User: The target is a RidA family protein from Burkholderiales.

Target sequence: MGNLICSSGIGGKDPADGQLPPDAASQARLAFDNMERLLEAGGATLADVAKLTVYAKDNSVRQAINTEWLRCFPDAADRPARHILIQDLQHGMWLQLEFIALIQKAG

Starting nanobody, numbered sequentially along the chain: QVQLQESGGGLVQAGGSLRLSCAASGNIYSIHAVGWYRQAPGKERELVASISSVGGTYYADSVKGRFTISRDNAKNTVYLQMNSLKPEDTAVYYCAAILRAVKRGDLYLPEAYDYWGQGTQVTVSS

Predicted starting complex, target first:
């Protein structure tokens, strides 16, 4: 547990007001930013992510997911594993993220 | 391609304040973090503060409580507010940007930063 971080579902709510924007692009940006916030709170960074699972409402979200994926993991040689699954999500949700991260401790 | 331009340096008496600015232009969407480094004569370059794209901050122990890093996304500018300045804060201050995720420990390494500004001199007189 000390060097392994497993998240629950991370949605695209804006942390400033708790609102879920209506469009997929805004939700995708916020979901990936919320993932980074959670990693930072746990003493980790995006570079520590080993696997990312994306639960998508349908295939129309894939471009928004890929845009944020490439922004967060621009180096093809260093990307985590990714798996996108189609899932019936709560009303208004375009996507949800779930990650596994590994922190390499000194010593 | 990212360009970084520092401003706000100068001469100030001990106990005074300065605010440094780092304006970013070019492909700024890809910036994951901005750090402020400083280098005094005869010393190694050191990380002073950093701010991530999601607002997470880091401060070196020597400046904690005196310096504040912040970001204005509308202006694509990162600020370093330096209060209670001491003569030992005298240095050239550089802003630098990371375009990729790096491990937390690598934020201290200058080679983790992809782009650097030209630097701005801060001189604190006694």
């Amino acid at each position: 547990m000390g060097n392994l971080i497993c998240s629950s579902g991370i949605g695209g709510k804006d942390p400033a007001d708790g609102q879920l924007p209506p469009d997929a692009a805004s939700q995708a940006r916020l979901a990936f930013d919320n993932m980074e916030r959670l990693l930072e709170a746990g003493g980790a960074t995006l570079a520590d992510v080993a696997k990312l699972t994306v639960y998508a409402k349908d295939n129309s979200v894939r471009q928004a997911i890929n845009t944020e994926w490439l922004r967060c993991f621009p180096d093809a040689a260093d990307r985590p594993a990714r798996h996108i699954l189609i899932q019936d999500l709560q009303h208004g949700m375009w996507l949800q993220l779930e990650f596994i991260a590994l922190i390499q401790k000194a010593g | 391609q990212v360009q970084l331009q520092e401003s706000g340096g100068g001469l100030v008496q001990a106990g005074g304040s300065l605010r440094l600015s780092c304006a970013a232009s070019g492909n700024i969407y890809s910036i994951h973090a901005v750090g402020w480094y400083r280098q005094a004569p005869g010393k190694e370059r050191e990380l002073v503060a950093s701010i991530s794209s999601v607002g997470g901050t880091y401060y070196a122990d020597s400046v904690k409580g005196r310096f504040t890093i912040s970001r204005d996304n509308a202006k694509n500018t990162v600020y370093l507010q330096m209060n209670s300045l001491k003569p030992e804060d005298t240095a050239v201050y550089y802003c630098a940007a990371i375009l990729r995720a790096v491990k937390r420990g690598d934020l201290y390494l200058p080679e983790a930063y992809d782009y650097w500004g030209q630097g701005t001199q801060v001189t604190v007189s006694s």

Model: The structures and binding changes described here are computational predictions, not experimental observations.

User: What does R104G do to the starting nanobody?

Model: Predicted affinity decreases. Arg104, in the binder's CDR3, hydrogen-bonds to the backbone of the target's Glu40 and Gly43 and rests against Gly43. Glycine has no side chain to reach them, and the variant has no reliable binding pose, suggesting that the arginine helps anchor the loop. The starting design remains the template for further substitutions.

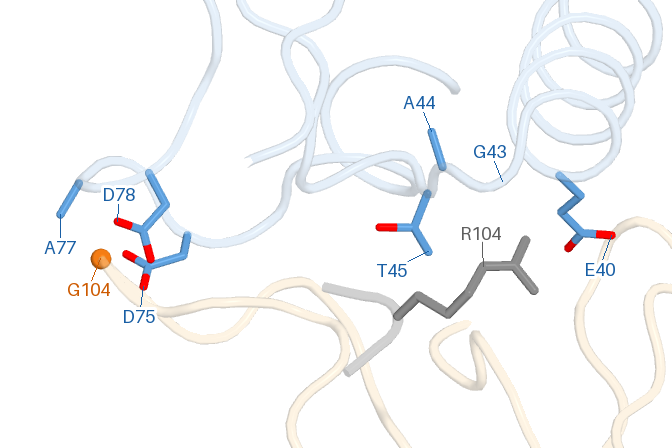
R104G overlaid on the template's pose near the target's Glu40 and Gly43, with the old side chain gray, the new residue orange and target residues blue. Throughout, dashed lines are the polar contacts of just the one model drawn; some don't hold up in repeat predictions, and the text doesn't count them.

User: What about S53N/A101F?

Model: This variant ranks lower. In the template, Ser53 in CDR2 hydrogen-bonds to the target's Glu36, and Ala101 in CDR3 sits against the target's Leu46. Both replacements are larger and may crowd these helical surfaces, but the variant's placement is uncertain and neither can be singled out.

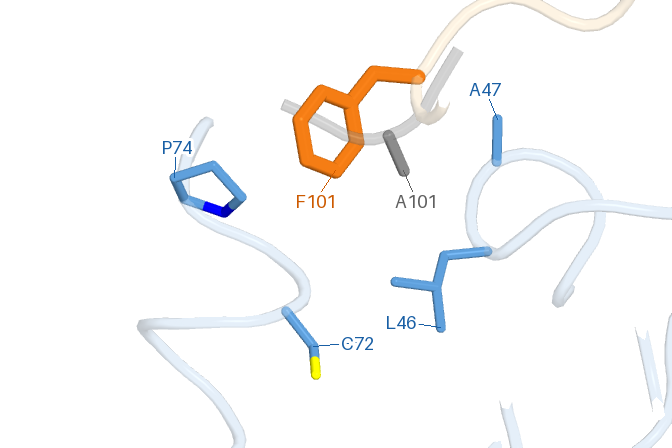
A101F near the target's Leu46, Ala47 and Cys72.

User: And R100D/V102T, both in CDR3?

Model: The pair is predicted to impair binding. The binder's Arg100 only grazes the target's Pro74, while Val102 hydrogen-bonds through its backbone to the target's Thr45. Threonine could in principle keep that bond, and aspartate might be repelled by the target's nearby Asp75 and Asp78. With no dependable pose, that explanation is tentative.

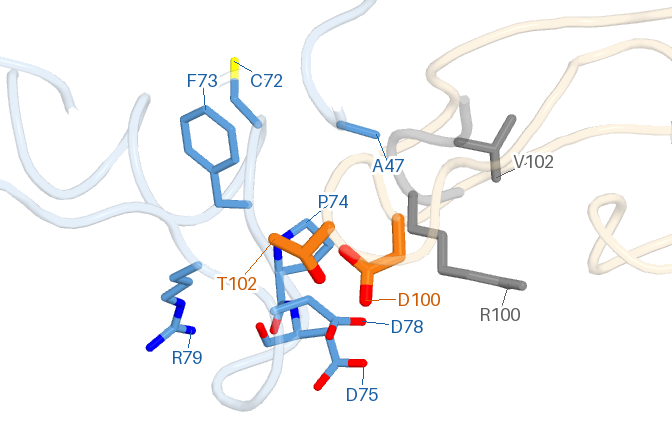
R100D/V102T overlaid on the template's pose near the target's Ala47, Pro74, Asp75 and Asp78.

User: How does Y29N fare in CDR1?

Model: Predicted affinity is about the same. The binder's Tyr29 hydrogen-bonds to the target's Glu68 and Arg71 and packs against Arg71, whereas asparagine just brushes Arg71. Those contacts apparently contribute little. The template keeps its tyrosine.

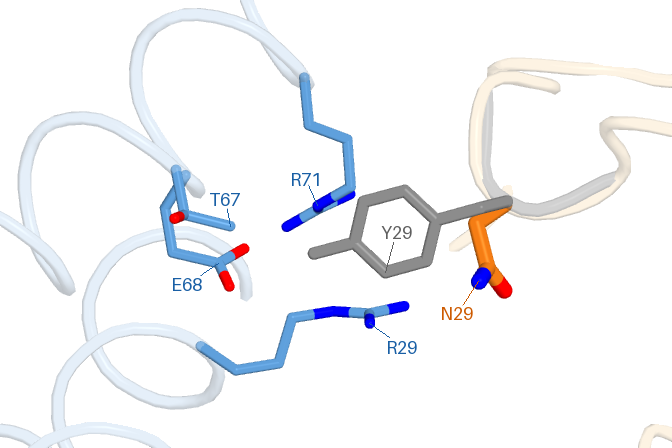
Y29N near the target's Glu68 and Arg71.

User: What happens with Y29L/K103Y?

Model: It is a poorer predicted binder, and its pose is unresolved. Leucine cannot make Tyr29's side-chain hydrogen bonds. In CDR3, Lys103 lies against the target's Ala47 and forms a salt bridge with Asp48, which neutral tyrosine cannot replace. Since position 29 tolerates asparagine, K103Y is the likelier cause, though it is not tested alone.

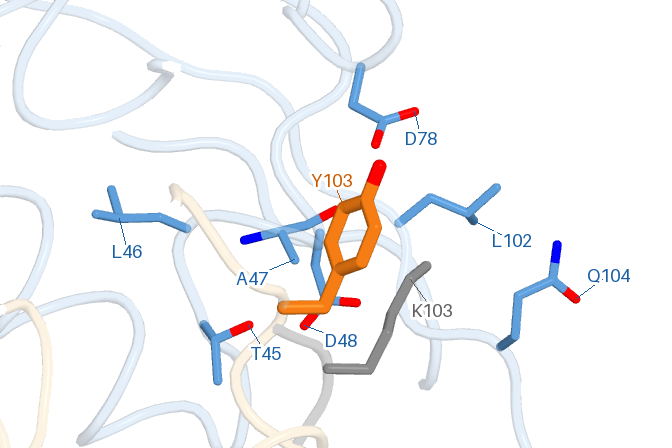
K103Y overlaid on the template's pose near the target's Ala47 and Asp48.

User: And Y29F/V102L?

Model: Predicted affinity is lower. Phenylalanine keeps Tyr29's ring without its hydroxyl. The larger leucine might shift the binder's backbone where Val102 bonds to the target's Thr45, but no trustworthy pose is available to show this or separate the two effects.

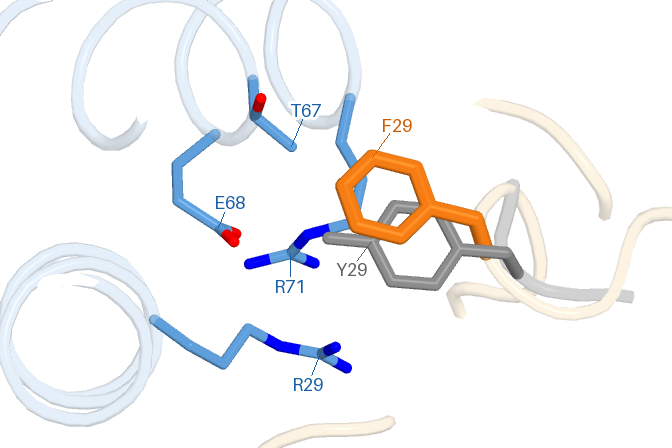
Y29F near the target's Glu68 and Arg71.

User: What does V34M/G105Q do?

Model: It ranks higher and becomes the template. Position 34, in CDR1, has no steady target contact as either valine or methionine. In CDR3, Gly105 has none either, while the new glutamine lightly touches the target's Gln104. The binder's Ser53 also loses its hydrogen bond to the target's Glu36. These contacts do not readily explain the gain, and either substitution could be responsible.

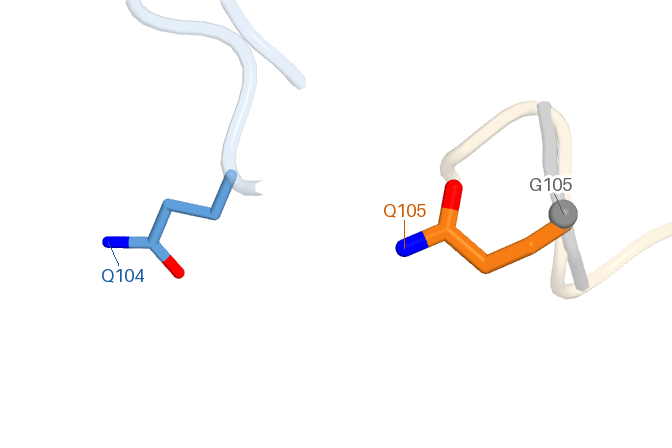
G105Q near the target's Gln104.

User: How does A101M/K103E compare with that template?

Model: Predicted affinity decreases sharply, and no clear pose emerges. The binder's Ala101 fits against the target's Leu46 and Ala47, where methionine may be too long. Glutamate replaces Lys103's salt bridge to the target's Asp48 with a potential clash of like charges. Both could contribute.

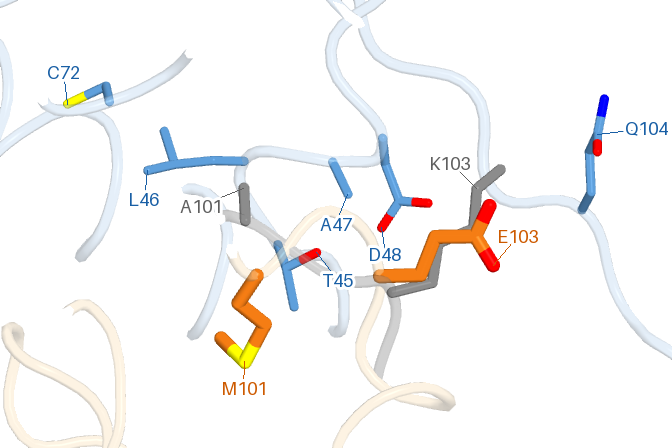
A101M/K103E overlaid on the template's pose near the target's Leu46, Ala47 and Asp48.

User: What about V54E/A101Y?

Model: This is a far poorer predicted binder. Val54, in CDR2, packs against Asp33, Glu36 and Arg37 on a target helix. Glutamate would bring a negative charge beside two acidic residues, while tyrosine would put a large ring where Ala101 meets the target's Leu46 and Ala47. The pose is too uncertain to tell which matters more.

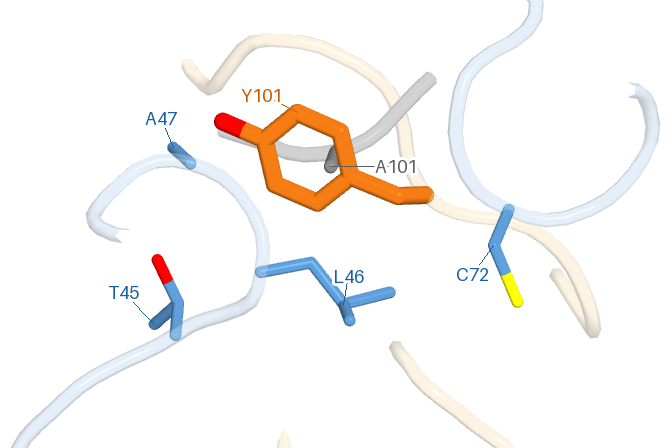
A101Y near the target's Thr45, Leu46 and Ala47.

User: What if Y29G removes that side chain altogether?

Model: The variant ranks about level with the template, which is retained. Glycine makes no steady contact, giving up Tyr29's interactions with the target's Glu68 and Arg71. The binder's His32 leaves the target's Arg71 backbone and Cys72 and hydrogen-bonds to Glu36 instead, and Ala101 loses contact with the target's Ala47. Together with Y29N, this suggests that the tyrosine is dispensable.

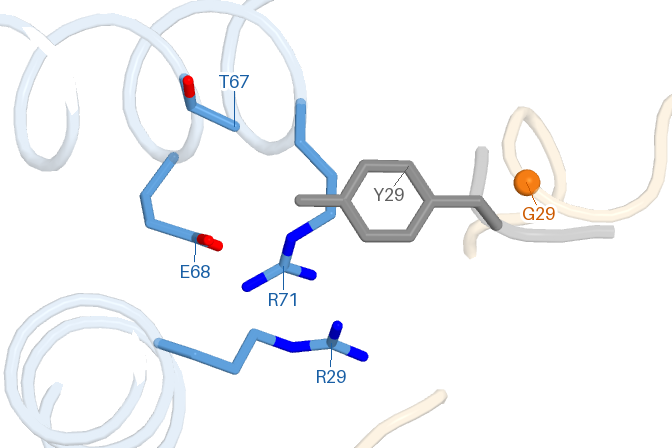
Y29G near the target's Glu68 and Arg71.

User: What is the effect of R100K?

Model: Predicted affinity increases, and this is the new template. The binder's Arg100 rests on the target's Pro74. Lysine packs against both Pro74 and Asp75 and forms salt bridges with Asp75 and Asp78. Both side chains are positive, so the advantage probably lies in how lysine's compact charged tip fits this acidic loop.

Elsewhere, the binder's His32 trades its hydrogen bond to the target's Arg71 backbone for one to Glu36. Tyr29 loses its bond to the target's Glu68 and its packing on Arg71.

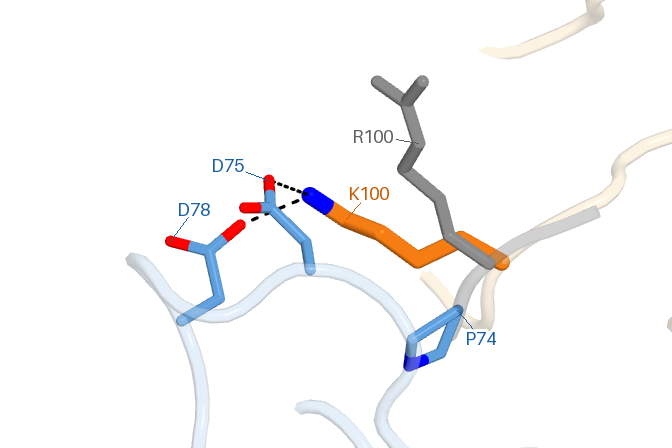
R100K near the target's Pro74, Asp75 and Asp78.

User: And R104Y on this template?

Model: It ranks lower. The binder's Arg104 hydrogen-bonds to the backbone of the target's Glu40 and packs against Gly43. Tyrosine lies across the target's Gly43, Ala44 and Thr45 loop but lacks that bond, while Tyr29 regains its packing on the target's Arg71. Broader packing apparently does not make up for arginine's hydrogen bond or charge.

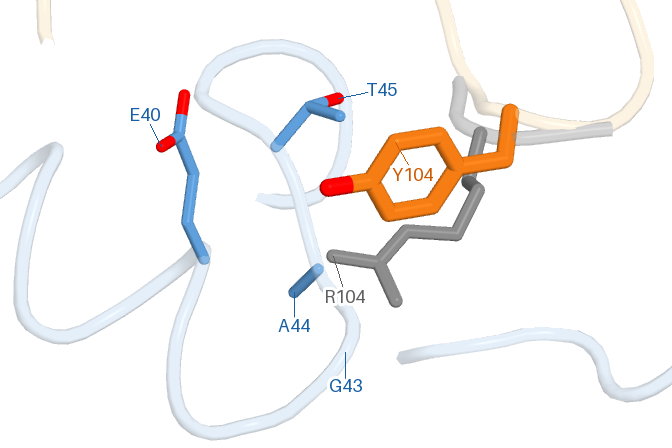
R104Y near the target's Glu40, Gly43, Ala44 and Thr45.

User: How does K100Y/R104N do?

Model: Predicted affinity is much lower, with no settled pose. Tyrosine cannot form Lys100's salt bridges to the target's Asp75 and Asp78, and asparagine is probably too short to reach the target's Glu40 backbone as Arg104 does. CDR3 loses two positive charges facing an acidic surface, though their separate costs are unknown.

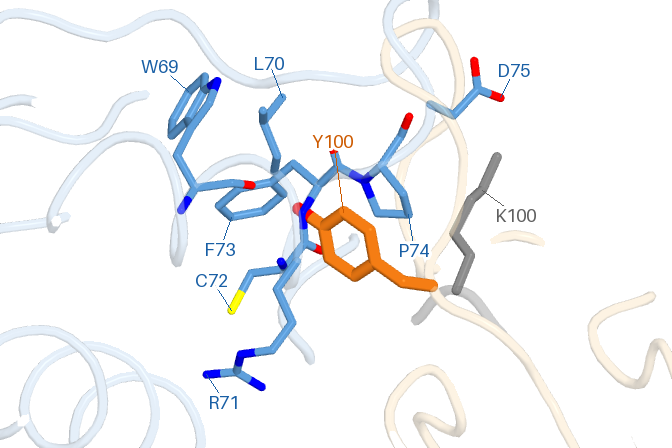
K100Y overlaid on the template's pose near the target's Pro74 and Asp75.

User: What about V54F/L99S?

Model: Together they are predicted to impair binding severely. Phenylalanine may be too bulky for Val54's place against the target's Asp33, Glu36 and Arg37. Leu99 makes only glancing contact with the target's Pro74, but it might support the shape of CDR3 in a way serine cannot. Without a credible pose, both remain possibilities.

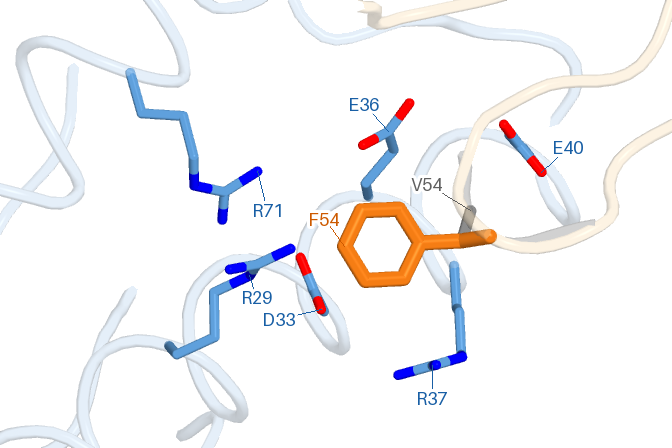
V54F overlaid on the template's pose near the target's Asp33, Glu36 and Arg37.

User: And S52R/A101K?

Model: This variant ranks far lower and cannot be placed reliably. Ser52, in CDR2, hydrogen-bonds to the target's Glu40, and Ala101 contacts the target's Leu46. Positive charge might seem to suit this acidic target, but these long side chains replace small ones at close contacts, so crowding at either site is plausible.

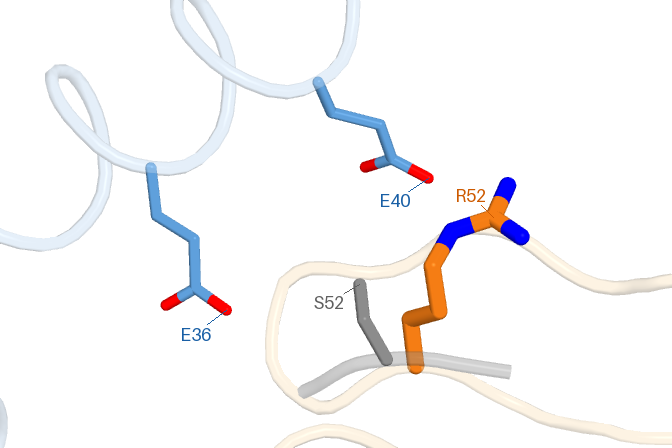
S52R near the target's Glu36 and Glu40.

User: What happens with Y58N/Y113W?

Model: It is a better predicted binder and takes over as the template. Tyr58, in CDR2, skims the target's Glu40, Ala44 and Thr45, while asparagine makes no steady contact. Position 113, in CDR3, has no steady target contact with either ring. The contacts leave the gain unexplained. An effect on loop shape is possible, but neither substitution can take the credit alone.

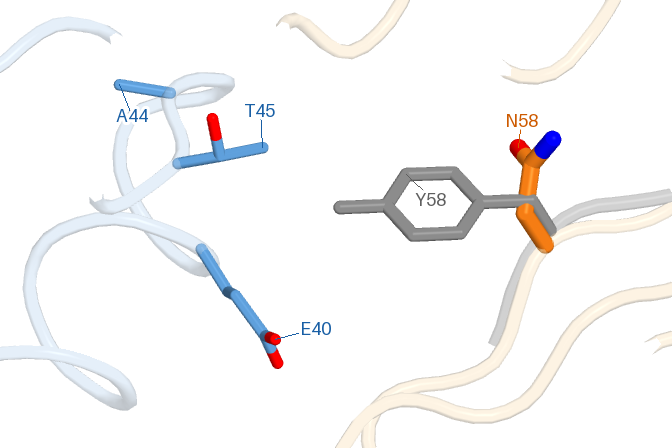
Y58N near the target's Glu40, Ala44 and Thr45.

User: How does S52R/K103R compare?

Model: Predicted affinity decreases steeply, leaving no convincing pose. In this template, Lys103 has only faint contact with the target's Thr45, Ala47 and Asp48, and arginine preserves its charge. Suspicion therefore falls on replacing Ser52, the small hydrogen-bond partner of the target's Glu40. Both variants containing S52R rank far lower, although neither isolates it.

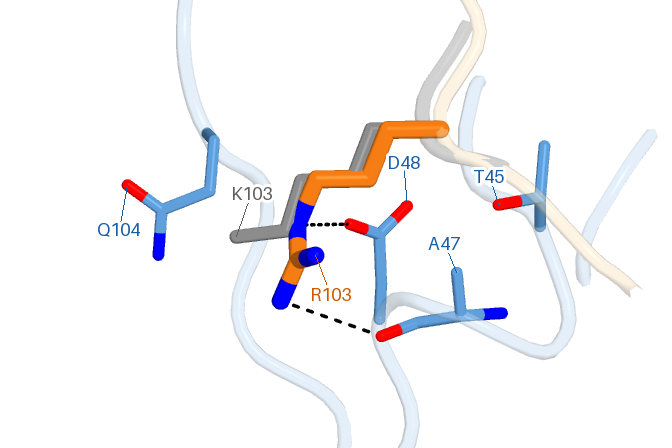
K103R near the target's Thr45, Ala47 and Asp48.

User: What does R104Y do with Asn58 and Trp113 in place?

Model: Here its predicted affinity is far lower than the template's. Tyrosine again covers the target's Gly43, Ala44 and Thr45 and lacks arginine's bond to the Glu40 backbone. Its own backbone now bonds to the target's Asp48, the binder's Gly56 backbone bonds to Glu40, and Lys103 packs against Ala47. However, the binder's Ser53 loses its bond to the target's Glu36, and Lys100 loses its salt bridge to Asp78. Replacing Arg104 seems to disturb other parts of the interface too.

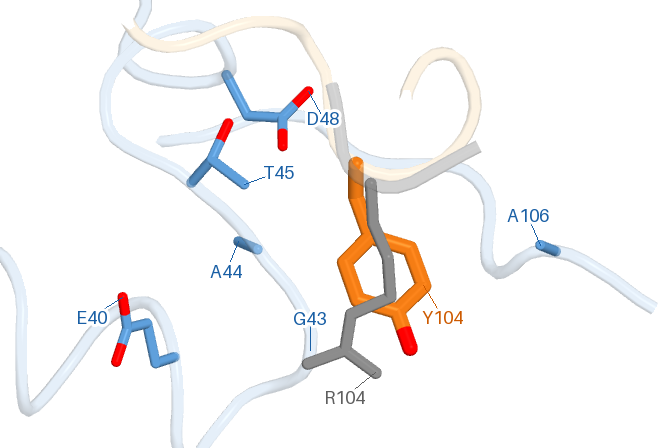
R104Y near the target's Glu40, Gly43, Thr45 and Asp48.

User: Which design is best overall?

Model: The template carrying V34M/Y58N/R100K/G105Q/Y113W ranks far higher than the starting nanobody, with moderate confidence in its predicted interface.

Final sequence: QVQLQESGGGLVQAGGSLRLSCAASGNIYSIHAMGWYRQAPGKERELVASISSVGGTNYADSVKGRFTISRDNAKNTVYLQMNSLKPEDTAVYYCAAILKAVKRQDLYLPEAWDYWGQGTQVTVSS

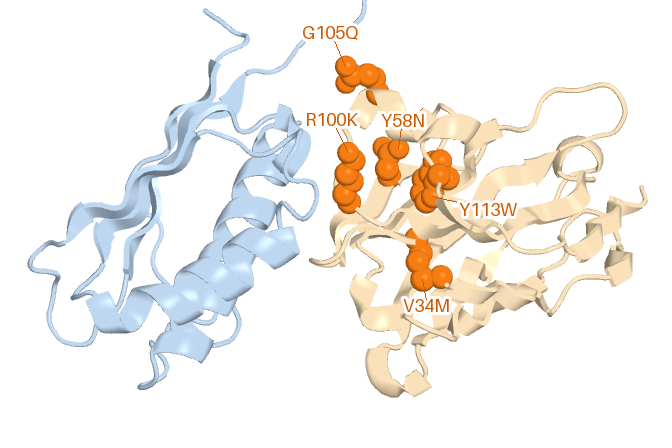
The final complex, with the target pale blue, the binder pale orange and side chains that differ from the start shown as orange spheres.

User: What does this target want from a binder?

Model: The predictions favor two precisely placed positive side chains in CDR3: Lys100 for the target's Asp75 and Asp78, and Arg104 for the target's Glu40 backbone and Gly43. These have the clearest support, because single substitutions test them.

Between them, the predictions favor a small Ala101 against the target's Leu46, and Val102, whose backbone bonds to the target's Thr45. Along the target's acidic helix, the binder's His32 and Ser53 bond to Glu36, Ser52 bonds to Glu40, and compact Val54 packs against Asp33, Glu36 and Arg37. The binder's Gln105 adds a bond to the backbone of the target's Gln104. Evidence for these side chains is weaker, coming from paired substitutions or contacts alone.

The binder's position 29 tolerates asparagine or glycine, while Met34, Asn58 and Trp113 accompany predicted gains without steady target contacts. The predictions argue against replacing Arg104 and, more tentatively, against bulky side chains at binder positions 52, 53, 54 and 101 or negative charges at 54, 100 and 103.